Designing a minibinder against Tremellomycetes profilin

The site on this profilin mixes nonpolar side chains with charged and polar ones, so a binder has to cover the greasy patches without stranding a charge or a hydrogen-bonding group. Profilins are small actin-binding proteins. All structures and binding effects described here come from computation, and none is an experimental result.

Target sequence: MSWQAYVDDQLLATGKVTKAAIIGKQGGIWAASSGYNLAQKEQDFVTKTAFKDPGAAQGNGITLAGFKFMTIKAEPDEVIGRKGERGVFLVPTTQAILIAEYDAPIQAADANIVVTKLADYLKGVGY

Starting binder, 84 residues: SKKYKNFTREEAIKEIKKLYAKILVVIKKMKKDLGIDLSGLAKDIQEEFKEQKNLALVPEDADIILPNLKRIHERLMKEKRAKQ

Predicted starting complex, target first:
Amino acid sequence: MSWQAYVDDQLLATGKVTKAAIIGKQGGIWAASSGYNLAQKEQDFVTKTAFKDPGAAQGNGITLAGFKFMTIKAEPDEVIGRKGERGVFLVPTTQAILIAEYDAPIQAADANIVVTKLADYLKGVGY
Amino acid sequence: SKKYKNFTREEAIKEIKKLYAKILVVIKKMKKDLGIDLSGLAKDIQEEFKEQKNLALVPEDADIILPNLKRIHERLMKEKRAKQ
Repeated sequence: MSWQAYVDDQLLATGKVTKAAIIGKQGGIWAASSGYNLAQKEQDFVTKTAFKDPGAAQGNGITLAGFKFMTIKAEPDEVIGRKGERGVFLVPTTQAILIAEYDAPIQAADANIVVTKLADYLKGVGY
Repeated sequence: SKKYKNFTREEAIKEIKKLYAKILVVIKKMKKDLGIDLSGLAKDIQEEFKEQKNLALVPEDADIILPNLKRIHERLMKEKRAKQ
């Protein structure tokens, strides 16, 4: 299965994720939903700062494709952002970070289940 | 913890607002007492106050939002104590 198929079939097609990307911990966008253009500075913040420096993550927020979320969680296993009814989960695997956004009327818990399930699968197969 | 799963939507919003207010108080004290600038987080919280009806869509969303806001408050309090 291609990396784009994970985004399209396992995240977007569920109806629980509105925008998604998979980025490598060593850099690079492995896949992204259509029009979800992550700037290099945004990618670097996710790979280098968000999981490693909770204070910086909370002070800076999380900006993705030009849209800023308030950081409500920044832990090694999960970073969560929220702005109004829109939210984002950043979930690491062994080699990558899954980025999954949701928006109303999608519930945060439903998006979290979907992204966490894919992250667990990828870890189980070594990615 | 899962203690928020039995909240009504109105109870969840009330608790979210209380935590936002507590976090803003700690941010203000950290600036005043320690010179630590968390104005970015304060601005984010103030903007979320404008979106009151959107703070929690269902009680299940509160199980994600409330524990994490409580952890933010606790971490700021711990950091403030450590640097005093």

The starting binder docks mainly through its second and third helices. Its Y20, L41, D44 and E48 lie against target M70, its L69 and I72 meet the target's I72, and its D44 and E47 form salt bridges with target K68 and K83. Each variant is compared with the parent sequence, meaning the best design up to that point. All edits are in the binder.

The first variant combines E47K, I64V and R75K, and is expected to reduce affinity sharply. It has no reliable bound model. In the parent, E47 pairs with target K83, I64 rests on target F89, A108 and A109, and R75 hydrogen-bonds to target Q58. Putting lysine opposite lysine is a plausible cause, but the three edits cannot be separated.

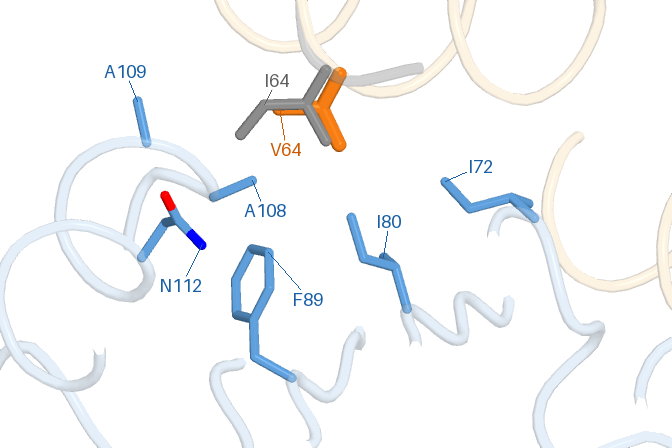
I64V, overlaid on the parent's pose near target F89, A108 and A109, with the old side chain gray, the new one orange and target residues blue. Throughout, dashed lines are the polar contacts of just the one model drawn; only those that persist from model to model count as bonds in the text.

With D44E, L55H and D61N, predicted binding is much weaker, and the placement is again uncertain. The edits lengthen the acid that pairs with target K68, alter a leucine that only grazes target R82, and neutralize the aspartate bonded to the backbone of target A108. Any of these could contribute.

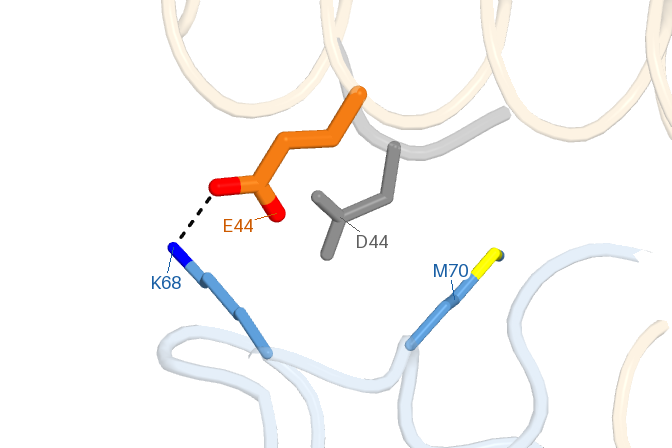
D44E with target K68 and M70.

I64E alone is expected to lower affinity greatly. The third-helix isoleucine loses its packing on target F89, A108 and A109, and the glutamate ends up near target E78. Trading nonpolar contact for like-charge repulsion probably outweighs a new contact between binder L55 and target G84.

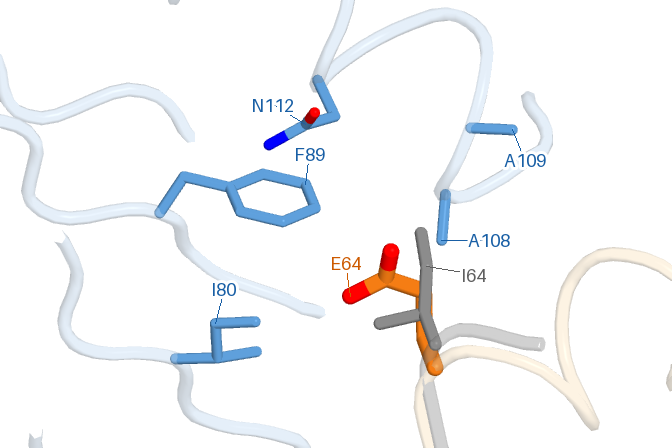
I64E among target I80, F89, A108 and A109.

E51R, L55Y and V58I together make predicted binding far weaker, with no dependable docking. Binder E51 and L55 only brush target G84 and R82, while V58 rests on target Q107. Larger side chains may crowd this edge, and the arginine brings positive charge toward a basic stretch, though neither effect is isolated.

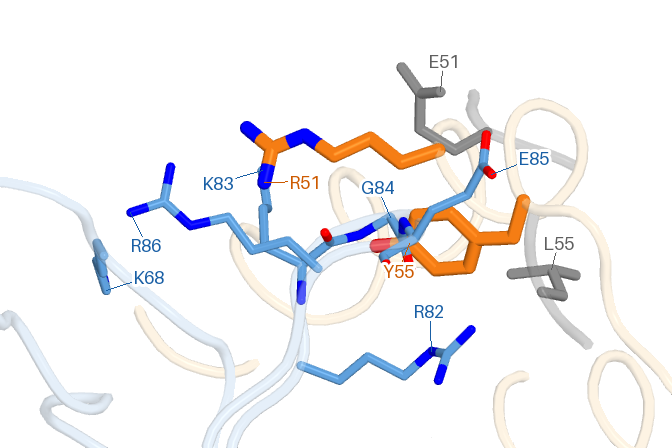
L55Y and E51R, overlaid on the parent's pose beside target R82, K83 and G84.

For I45Y, the prediction is a large loss of affinity. The second-helix isoleucine hardly reaches target M70, whereas tyrosine packs against it. Binder A56 also gains a backbone hydrogen bond to target E85, and D61 gains contacts with target Q107 and A109. These additions do not explain the loss.

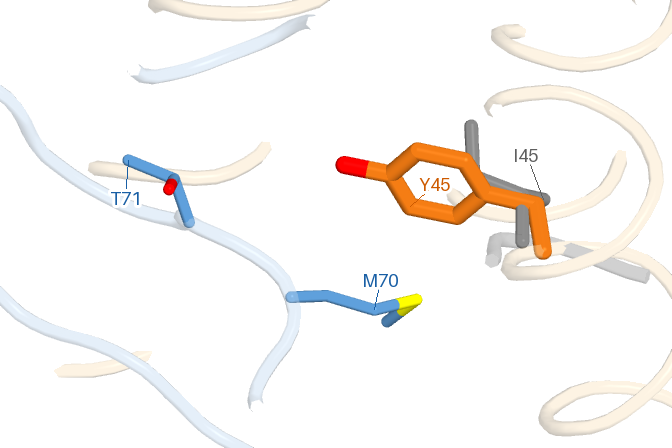
I45Y beside target M70 and T71.

The variant with M30L, L41N and P59A is expected to enhance affinity greatly, and becomes the parent sequence. Where L41 lay on target M70, N41 packs against target Q58 and hydrogen-bonds to it, a natural pairing of two amides. Positions 30 and 59 make no lasting target contact before or after, although replacing proline may steady the third helix. The credit belongs to the set.

The binder also shifts on the target. Its L38 now meets target Q58, I45 meets target M70, and I64 meets target I72. Binder Y20 leaves M70, and the salt bridges from D44 and E47 disappear, so later edits act in a changed setting.

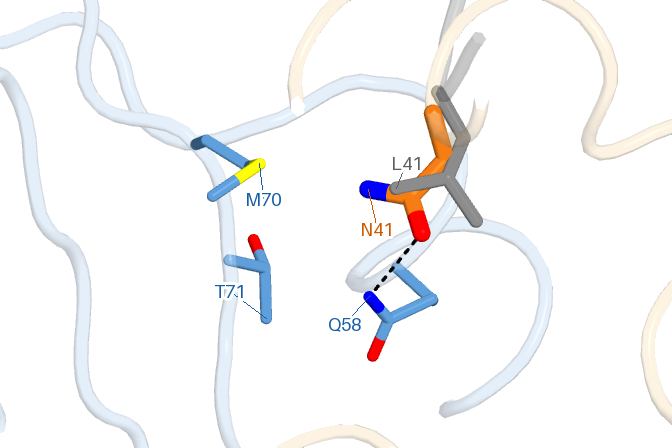
L41N with target Q58, M70 and T71.

L30F weakens predicted binding severely and leaves no trustworthy complex. Since L30, in the first helix, has no persistent contact with the target, the interface offers no explanation. The ring may disturb the packing of the binder's own helices.

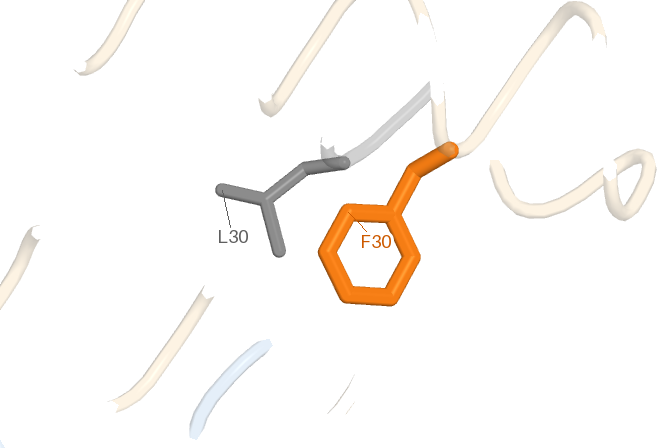
L30F overlaid on the parent's pose, with no target residue near enough to show.

I65F is expected to reduce affinity by a wide margin. The isoleucine packs on target I72, and phenylalanine extends to target R82 and A108 as well, but the binder moves. Its D44, E47 and E48 gain salt bridges with target K68, K83 and R82, while its L38 and N41 lose their hold on target Q58. This suggests that the arrangement around Q58 is worth more than the added ion pairs.

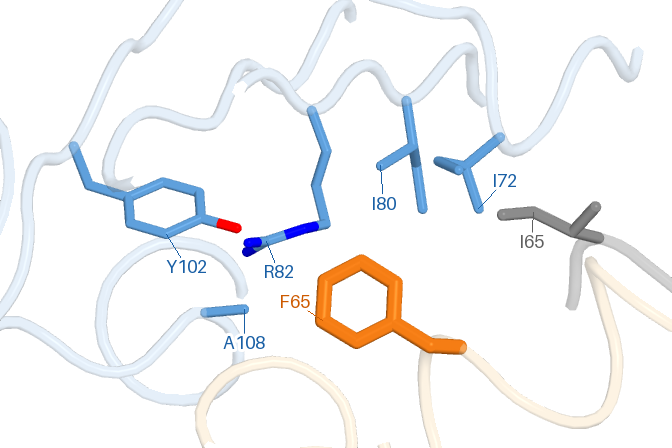
I65F near target I72, R82 and A108, with the old binder overlaid on the new pose.

Predicted binding falls steeply with N68E, L69E and R71M, and no convincing pose emerges. In the parent, N68 hydrogen-bonds to target Q58 and to the backbone of target I72 and A74, L69 packs on Q58, and R71 pairs with target E75. Glutamate lacks asparagine's hydrogen-bond donor and methionine cannot form a salt bridge, so several interactions are at risk together.

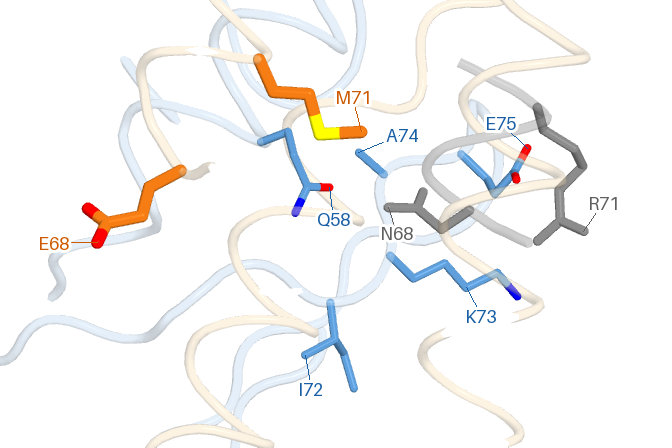
N68E and R71M, overlaid on the parent's pose by target Q58, I72, A74 and E75.

L38N is expected to cost a great deal of affinity, and the variant cannot be placed with confidence. The loop leucine covers target Q58. Asparagine suits binder position 41 beside the same glutamine, but this position appears to need a nonpolar surface.

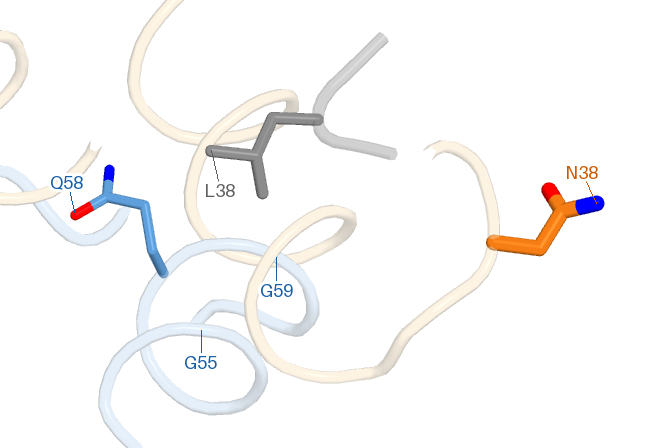
L38N overlaid on the parent's pose near target G55, Q58 and G59.

After R75Y, predicted binding is much weaker. Arginine donates a hydrogen bond to the backbone of target A74, whereas tyrosine lies against target G55. The hydrogen bond from binder N41 to target Q58 also goes, and the ring's packing seems a poor exchange for these polar links.

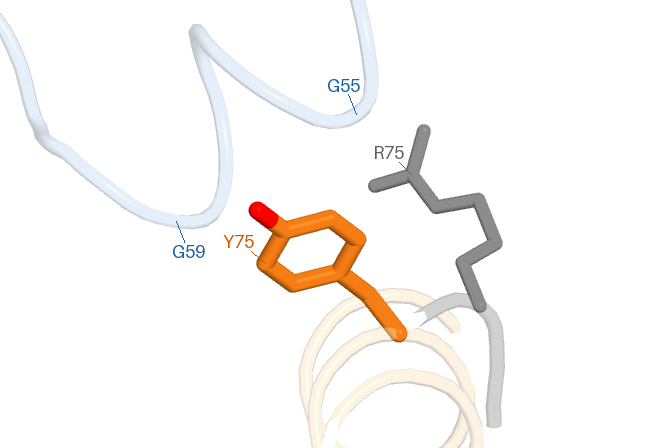
R75Y by target G55 and G59, with the old binder overlaid on the new pose.

Combining E51D, N68M and R75L is expected to reduce affinity heavily, with no credible docked structure. Binder E51 has no stable target contact in this parent. The other edits remove the groups through which N68 and R75 bond to the target's backbone, a likely but unseparated cause.

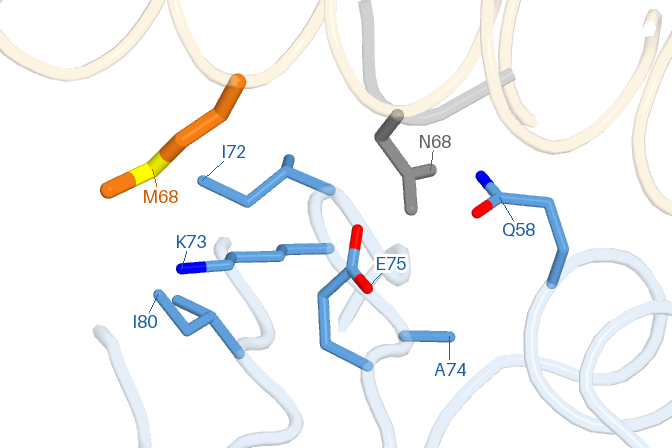
N68M overlaid on the parent's pose near target Q58, I72, K73 and A74.

L69R gives far weaker predicted binding and an unresolved pose. The third-helix leucine packs against target Q58, and a long, charged side chain probably fits poorly there. The earlier variant containing L69E is consistent with a preference for nonpolar character.

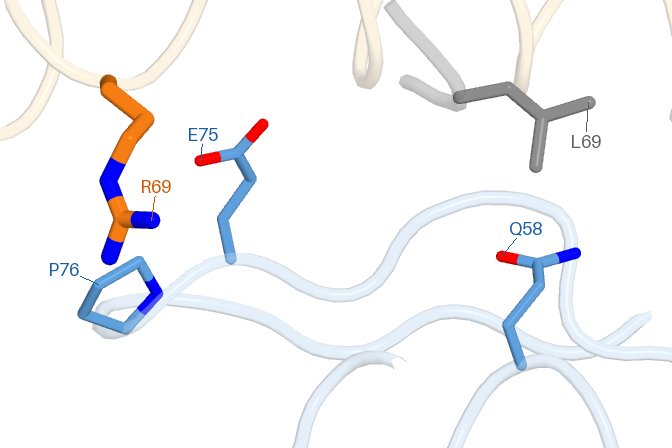
L69R overlaid on the parent's pose near target Q58, E75 and P76.

N54V, D61Q and I64T are expected to lower affinity substantially. Position 54 loses a marginal contact with target E85. Position 61 exchanges its salt bridge to target R82 for a hydrogen bond to the backbone of target G84, and T64 still touches target I72, though with less nonpolar surface. The lost ion pair and thinner packing may both count, despite a restored bridge from binder D44 to target K68.

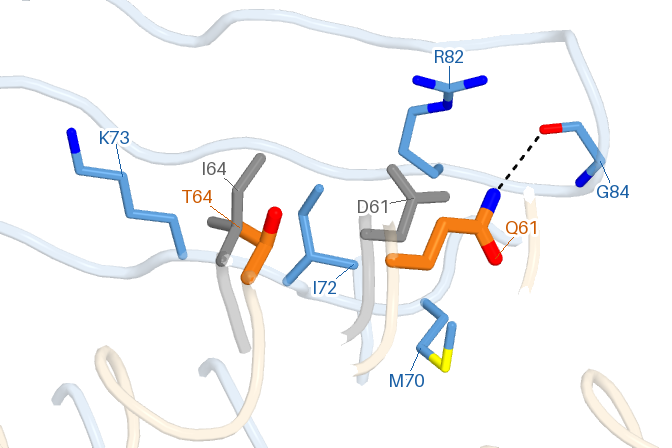
D61Q and I64T with target I72, R82 and G84.

L76I leaves predicted affinity essentially unchanged, and the parent sequence is kept. Leucine only skims target P54 and isoleucine makes no consistent contact, so there seems little to lose.

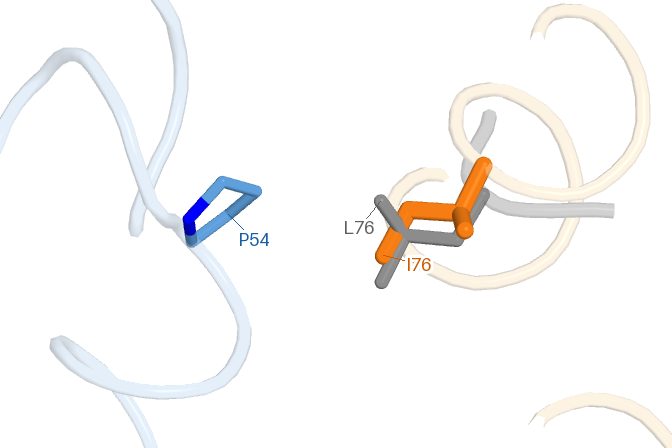
L76I beside target P54.

I64E, now made in the shifted binder, is expected to reduce affinity drastically and yields no reliable complex. Here the isoleucine packs on target I72. Its neighbors have changed, but in both poses a carboxylate seems ill suited to a position that covers nonpolar target surface.

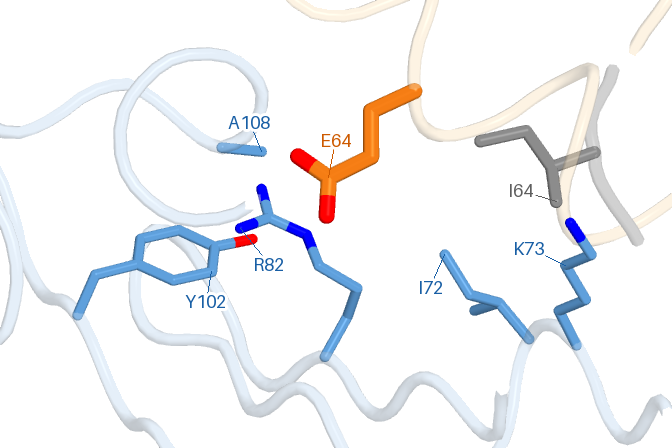
I64E overlaid on the parent's pose near target I72, K73 and R82.

With E51R, N54L and L76F, predicted binding is again far weaker and the docking doubtful. None of the original residues has more than a glancing target contact, so lost contacts explain little. Both variants containing E51R fare badly, perhaps because of nearby target R82 and K83, but that edit is never tested alone.

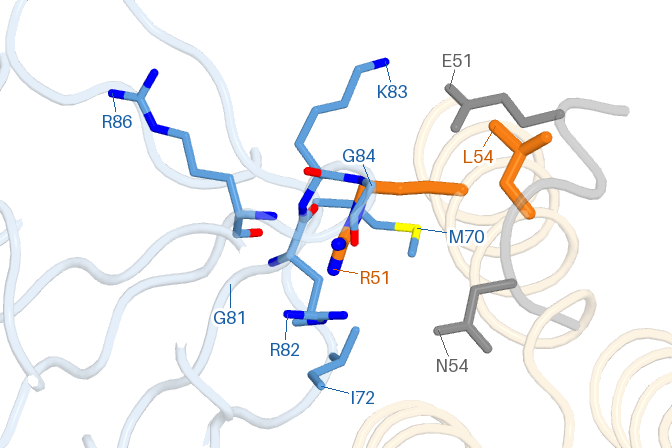
E51R and N54L, overlaid on the parent's pose near target R82, K83 and G84.

A62L is expected to enhance affinity, and is carried into the parent sequence. Neither side chain at this third-helix position keeps contact with the target. Elsewhere, binder L38 gains target G55, N41 bonds to the backbone of target T71, and D44 pairs with target K68, while R71 loses its packing on target E75. Leucine may act indirectly, by adjusting how the binder's helices sit together.

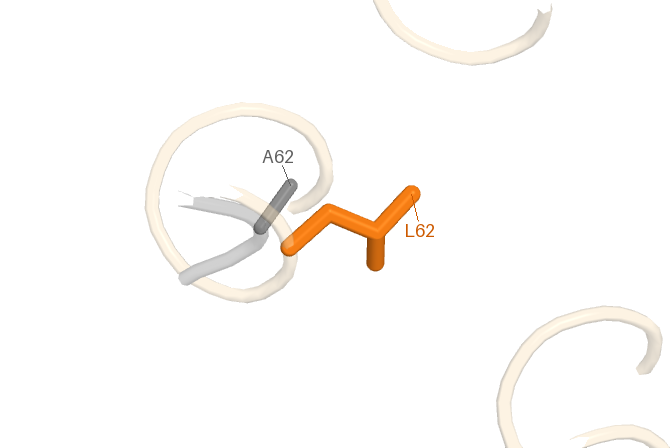
A62L, with no target residue near enough to show.

D61Y, I65L and N68M make predicted binding much weaker, leaving no well-defined complex. The edits remove the acid paired with target R82, reshape the side chain covering target M70 and I72, and take away the amide bonded to target Q58 and the strand backbone. Their separate costs are unknown.

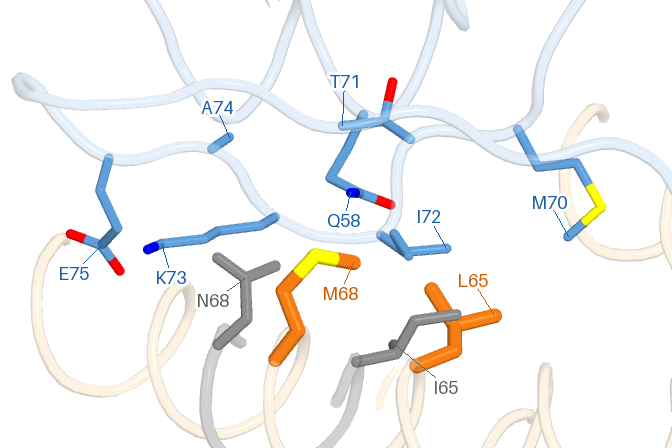
N68M and I65L with target Q58, M70, I72 and A74.

The best design overall carries M30L, L41N, P59A and A62L. Its predicted binding is far stronger than that of the starting binder, and its interface is modelled with confidence.

Final sequence: SKKYKNFTREEAIKEIKKLYAKILVVIKKLKKDLGIDLSGNAKDIQEEFKEQKNLALVAEDLDIILPNLKRIHERLMKEKRAKQ

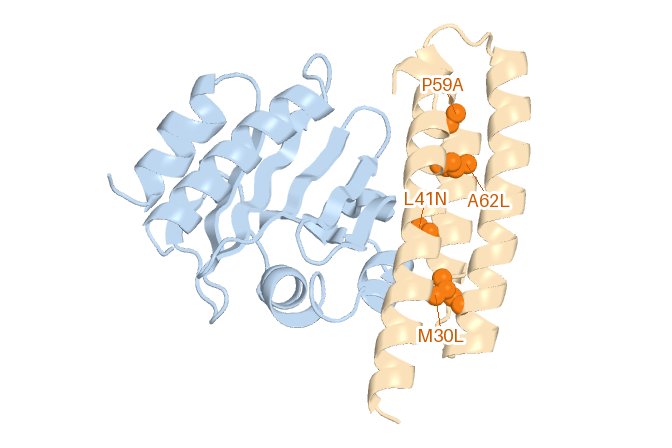
The final complex, with the target pale blue, the binder pale orange and side chains that differ from the start as orange spheres.

The predictions favor a binder that covers target M70 and I72 with aliphatic side chains, here I45, I64 and I65, and surrounds target Q58 with both leucines (L38, L69) and amides (N41, N68). Those asparagines also hydrogen-bond to the target's backbone at T71, I72 and A74. Around this center, the modelled interface pairs binder acids with target bases: D44 with K68, E48 and E51 with K83, and D61 with R82. Binder R71 and R75 complement target E75, with R75 also reaching the backbone of A74. Support for N41, N68 and the individual acids comes from contacts and combined edits, so it is less certain than that from single edits.

The predictions disfavor charge at binder positions 64 and 69, a small polar residue at 38, and aromatic rings at 30, 45, 65 and 75, although 45 was tested only in the starting pose. Away from the interface, they favor leucine over alanine at 62. Extra contacts alone do not assure stronger predicted binding, especially when they come at the expense of those around target Q58.